The surface this binder covers on large ribosomal subunit protein uL6 (a eukaryotic alpha-beta domain) spans two helices, the neighboring strands and several loops, mixing charged and polar side chains with aromatic and aliphatic ones. The binder is an 89-residue minibinder that lays two helices and their connecting loop across it. All structures and binding changes here are computational predictions, not measurements.

Target sequence: MKDIYKQDELAIPEGVTVNIKSRQVTVSGPRGELSKNLRHLNIEINVVGQKIKFIVHHGLRKHVACIRTVRSLVNNMIVGVTKGFEYKMRYVYAHFPINVVVSANGDAVEIRNFLGQKVVFNVKMHEGVTVASSSSQKDELVLTGNSLENVSQSAADIQQSCLVKNKDIRKFLDGIYVSERNVLESA

Starting binder sequence: SHGGAGGPRNAFLDGIQEIIAAEMYALFDEMEALQRELKMATEEMPKNDGEARKYYLEAINANTDEQYKVALELLRLHRMYERVEAMKA

The two are predicted to dock like this:
Amino acid sequence: MKDIYKQDELAIPEGVTVNIKSRQVTVSGPRGELSKNLRHLNIEINVVGQKIKFIVHHGLRKHVACIRTVRSLVNNMIVGVTKGFEYKMRYVYAHFPINVVVSANGDAVEIRNFLGQKVVFNVKMHEGVTVASSSSQKDELVLTGNSLENVSQSAADIQQSCLVKNKDIRKFLDGIYVSERNVLESA
Amino acid sequence: SHGGAGGPRNAFLDGIQEIIAAEMYALFDEMEALQRELKMATEEMPKNDGEARKYYLEAINANTDEQYKVALELLRLHRMYERVEAMKA
């Protein structure tokens, strides 16, 4: 009996190189390179011409749904290395302006004066994520990077970092919140 | 001016502030739940299950969007509360 295939495909845009070995997917483009290990997935991934093919040889319904998830993950890698991802974060506060100091390399932030506290919160960006103070908007951070996961996680880390240190936790609105998520434009 | 309740006018303004505060308390409860959910999502995200990771990433993004909306509404209500308080002077 011949094998029944379930498959999907994704076009490789101009300027992008995709290399696949042992379910290790490496995507290279104008902005850089991303690599992701998908070895635990029972999916064959091949580059055929200008397309990536995703194949499940003996698929249950869950395995077929996994094809679309893997295609989406690889597509996000392509978008990352061609256009990039941008998360904007806004400082929201009632009385104590939040002061954020961005490291020289854009790989960390120090958050000061949160609720008037003397404690300084230090948050390191995930690999490949650059943070900068916005030049055009007051009380705003801009996070950029090629990895959507790393940009999203870095933003979440900042948003979760602002804690009240005393034992009597009070309700408060102050924080640094993700306000926009963008795909940048090429060039 | 005099400090204190200020008679019937301040009692009316106190009532307005009680309505504002009740809405703010509901939003603080929502924010606390969102913050707890975000912490759980970021700490429990699977490292090697691509389907589960996509689901967690989508949940994180939806959560952070909602937190921002709640924070802006809380700020708006806080500002209204302060304006009413200033009217008591």

Every mutation is in the binder, and each design is compared with the parent sequence, meaning the best one so far.

N61→L, in the second helix, is predicted to be very harmful. The asparagine hydrogen bonds to the target's Y87 and S152 and, through a backbone contact, R181. Leucine reaches the same residues but makes none of those bonds, and the binder's loop also loses its hydrogen bonds to target H40. The site seems to need polar groups as well as the right size.

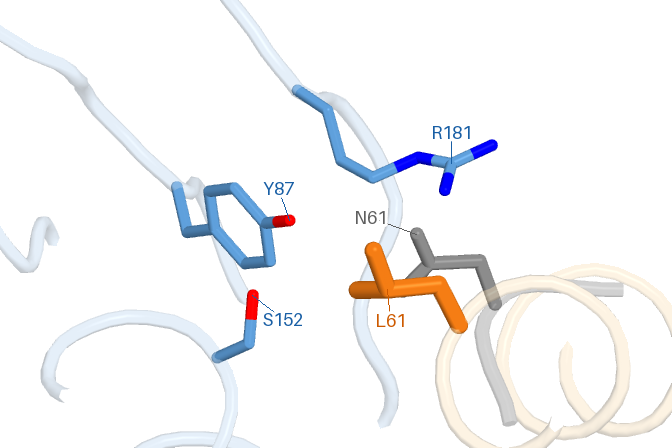
N61→L beside target Y87, S152 and R181, with the old side chain gray, the new one orange and target residues blue. Here and below, any dashes link polar atoms that lie close in one sampled model; a bond that most other predictions lack is treated as absent in the text.

D29→Q, in the first helix, is predicted to be harmless, though no gain. Aspartate forms a salt bridge with target K171, while neutral glutamine finds no lasting partner. That bridge apparently contributes little, as is common for ion pairs exposed to water. The parent keeps D29.

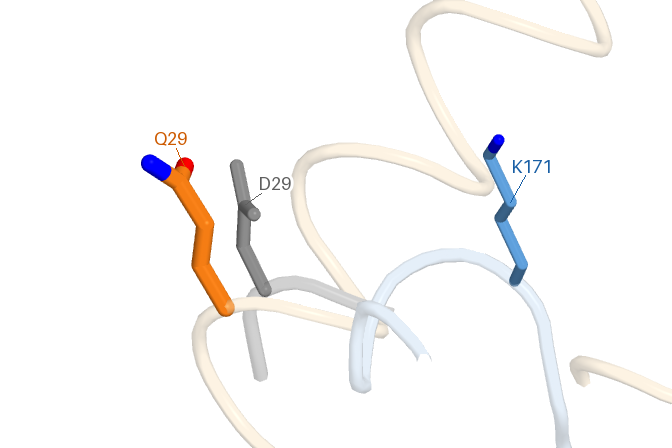
D29→Q near target K171.

Together, L75→F, R79→N and E82→I come out far behind in the prediction. In the parent, this end of the second helix sets L75 against target V92 and L173, brushes Y93 and A94 with R79, and hydrogen bonds to H95 through E82. The mutant cannot be placed reliably on the target. Added bulk or lost polarity could be responsible, but the effects cannot be separated.

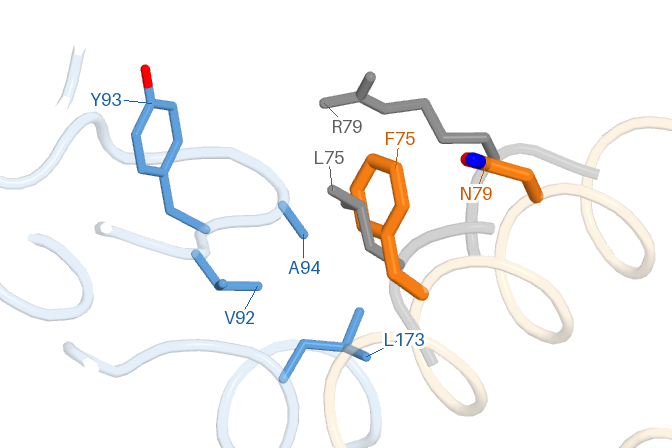
L75→F and R79→N with target V92, Y93, A94 and L173.

T64→W is computed to be unfavorable. Threonine, midway along the second helix, rests against target Q159 and V178. Tryptophan spreads over target Y87, S152, A156, V178 and R181, and binder N61 loses its hydrogen bonds to Y87 and S152. The ring probably intrudes on the asparagine's site, so touching more of the target does not pay.

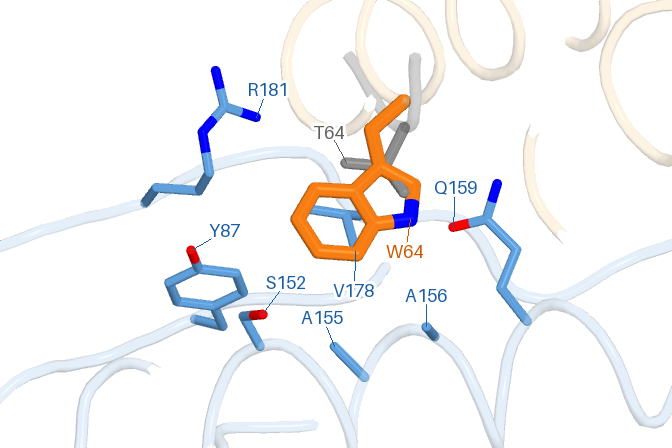
T64→W among target Y87, S152, A156, Q159, V178 and R181.

D49→E, in the connecting loop, comes out ahead in the prediction. Aspartate only grazes target H40. Glutamate, one methylene longer, forms a salt bridge with target K36 and lies against target L38 and L73, despite the nearby negative charge of E149. The loop gives up its backbone hydrogen bonds to H40, but binder E51 gains a hydrogen bond to target T69 and binder M45 meets Q153. The extra reach may let the whole region settle differently. This design becomes the parent sequence.

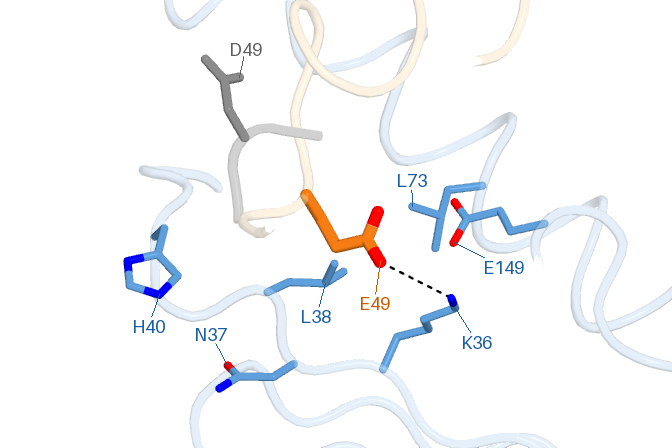
D49→E with target K36, L38, H40, L73 and E149.

With L57→F, the prediction is essentially unchanged. This second-helix leucine touches target E149, and phenylalanine adds S152, while binder M45 loses contact with Q153. The gain and loss may cancel, and the parent stays as it is.

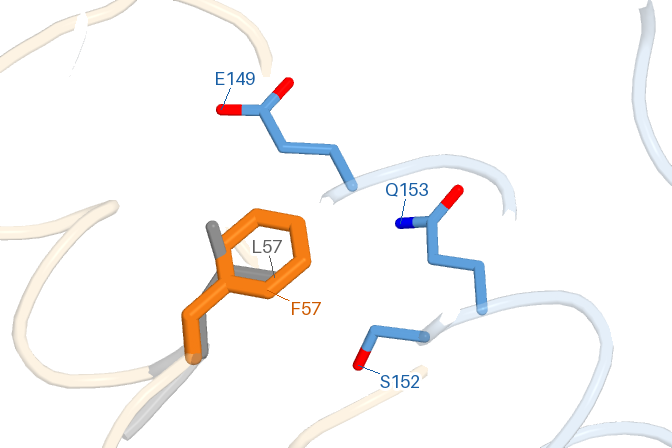
L57→F beside target E149, S152 and Q153.

L38→Y, in the binder's first helix, is computed to be strongly unfavorable. Leucine leans on target Q160, and tyrosine touches A156 as well. However, binder M45 comes away from target Q153 and binder T64 from V178, suggesting that the larger ring disturbs how both helices sit.

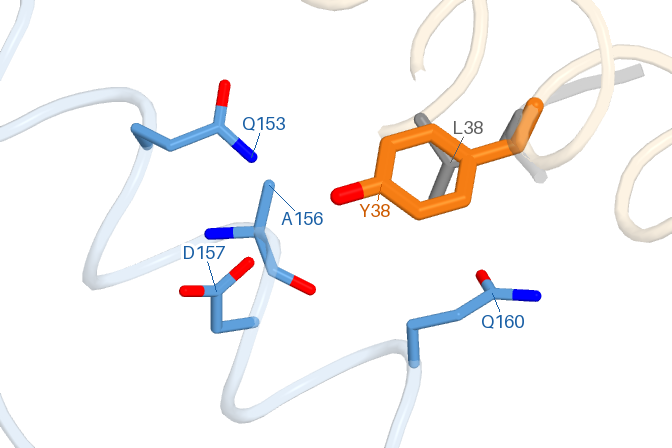
L38→Y with target Q153, A156, D157 and Q160.

Shortening a first-helix side chain with E32→D is predicted to be harmless. Neither acid holds a persistent contact with the target, so there is little to gain or lose. The mutation is not kept.

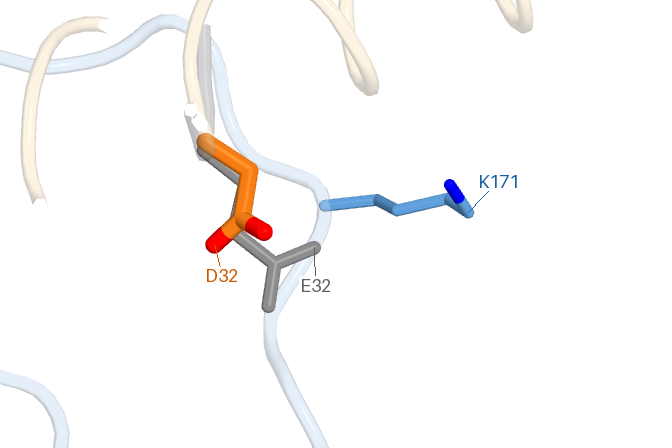
E32→D with target K171.

L38→N comes out behind in the prediction. Asparagine is close to leucine in size but polar, and it only skims target A156 and Q160. Some contacts appear elsewhere, but binder E49 loses its salt bridge to target K36 and binder N48 leaves H40. Leucine's nonpolar surface probably fits better against the Q160 side chain.

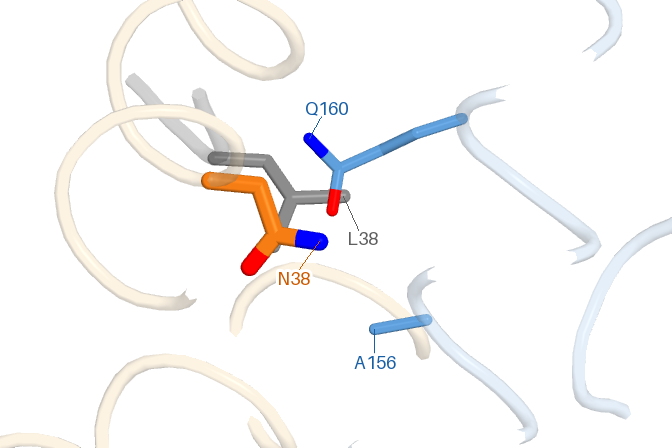
L38→N near target A156 and Q160.

The combination of N48→Y, G50→L and N61→Q is predicted to be very harmful. In the parent's loop, N48 touches target H40 and G50 lies just within reach of L41 and T69, while N61 hydrogen bonds to Y87 and S152. No dependable binding arrangement emerges for the mutant. Replacing glycine may restrict the loop, and glutamine may overshoot asparagine's partners, but no single mutation can be blamed.

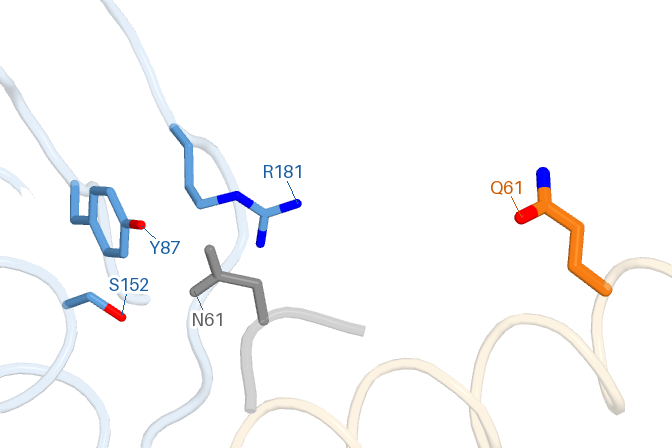
N61→Q, overlaid on the parent's pose, with target Y87, S152 and R181.

L75→M is computed to be unfavorable. Leucine sits against target V92 and L173, whereas methionine keeps L173 but trades V92 for Y93. Farther away, binder E51 loses its hydrogen bond to target T69, and new contacts with K167 and I169 do not make up the difference. Branched leucine may fit this hydrophobic patch better than a flexible, straight chain.

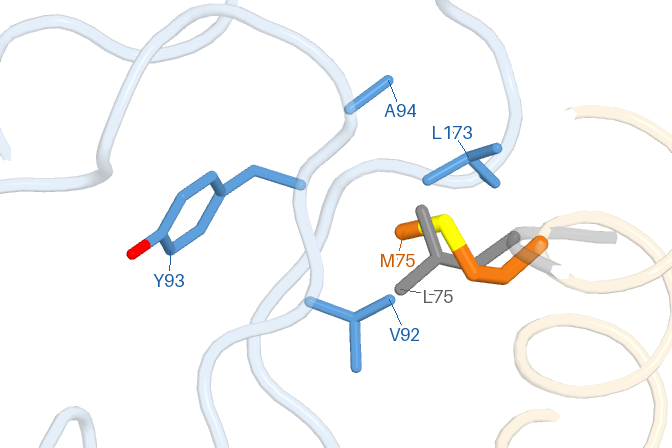
L75→M among target V92, Y93, A94 and L173.

The prediction puts L38→S behind the parent. Serine replaces leucine's nonpolar contact with a hydrogen bond to target Q160, but the bonds from binder E51 to target T69 and from binder N61 to target Y87 disappear. Taken with tyrosine and asparagine, this suggests that the position helps seat the binder and prefers a medium-sized aliphatic side chain.

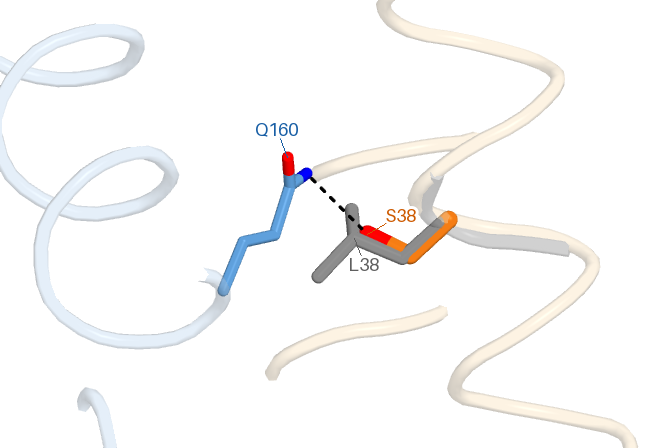
L38→S beside target Q160.

M45→F, K54→R and L57→F are together predicted to be helpful. At the end of the first helix, F45 keeps methionine's contact with target Q153 and adds E149. F57 lies on target L148 and S152, where leucine touches E149, and R54 meets T69 just as lysine does. The two rings plausibly cover this target helix more fully. L57→F alone makes no difference, so the gain seems to need at least one of the other mutations. It comes even though binder E49 loses its bridge to target K36, which argues against that bridge being essential. All three mutations join E49 in the new parent sequence.

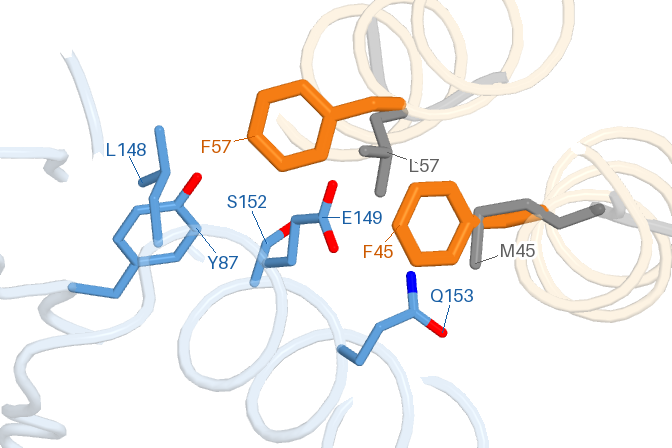
L57→F and M45→F with target Y87, L148, E149, S152 and Q153.

R53→E, N61→D and Q67→E, all in the second helix, are computed to be strongly unfavorable as a set. In the parent, R53 forms a salt bridge with target E149, N61 hydrogen bonds to Y87, S152 and R181, and Q67 bonds to Q159 while resting on Y177. The mutant's position on the target is too uncertain to interpret. Glutamate at 53 would face a like charge, and the other two acids lack an amide's hydrogen bond donor, so any of them could contribute.

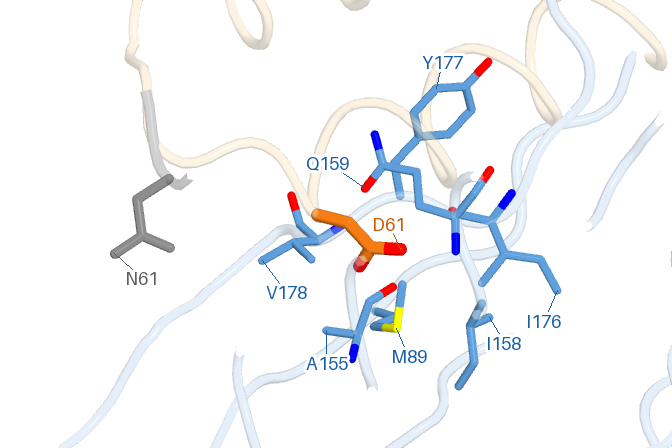
N61→D, overlaid on the parent's pose, with target residues including M89, A155, Q159, Y177 and V178.

F45→N, E49→N and H78→K come out far behind in the prediction. Both asparagines lose hold of the target, giving up F45's contacts with E149 and Q153 and E49's with H40. Lysine at 78 still touches target A94 and H95 and adds L173, but lacks histidine's hydrogen bond to H95. Binder E51 also loses its bond to target T69. With both ends of the interface altered, the cost cannot be assigned to one position.

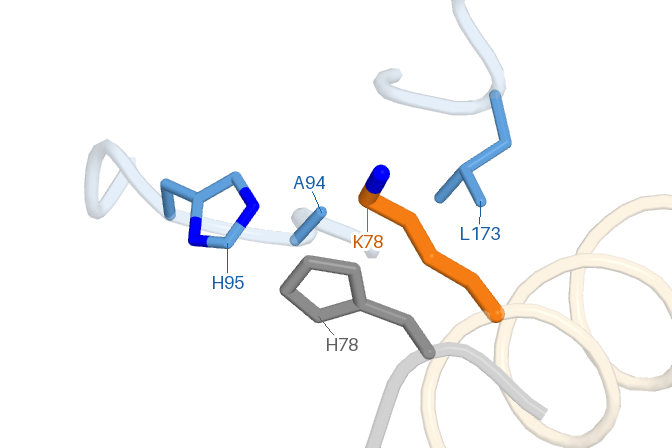
H78→K beside target A94, H95 and L173.

P8→E, near the binder's N-terminus, is predicted to be harmless. Neither residue engages the target. Small shifts elsewhere, including a lost hydrogen bond between binder N61 and target S152, leave the outcome about the same, and the parent is retained.

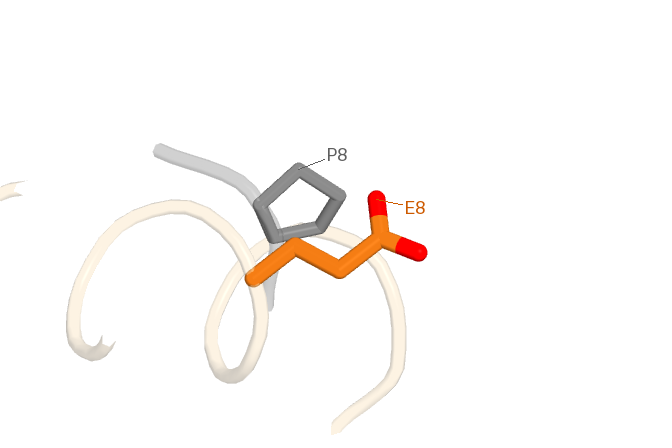
P8→E, with no target residue close enough to draw.

The best design overall carries M45→F, D49→E, K54→R and L57→F. It comes out far ahead of the start in the prediction, and its interface is modelled with confidence.

Final binder sequence: SHGGAGGPRNAFLDGIQEIIAAEMYALFDEMEALQRELKMATEEFPKNEGEARRYYFEAINANTDEQYKVALELLRLHRMYERVEAMKA

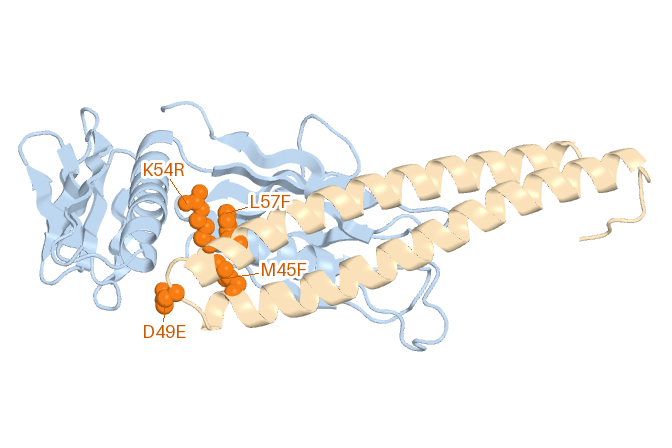
The final complex, with the target pale blue, the binder pale orange and side chains that differ from the start as orange spheres.

For this target, the predictions favor a polar center with well-fitted nonpolar contacts around it. Keep asparagine at binder position 61 for target Y87, S152 and R181, with a small neighbor such as threonine at 64. Leucine is preferred at 38, against target Q160, and at 75, against V92 and L173. Glutamate does better than aspartate at loop position 49. Phenylalanines at 45 and 57, along the target's L148 to Q153 stretch, are favored as a group with arginine at 54.

Binder R53, Q67, H78 and E82 make polar contacts worth preserving, though none is tested alone. Positions 8, 29 and 32 tolerate the changes tried. The predictions argue against large rings at 38 or 64, small polar residues at 38, and adding contacts at the expense of the hydrogen bonds around N61.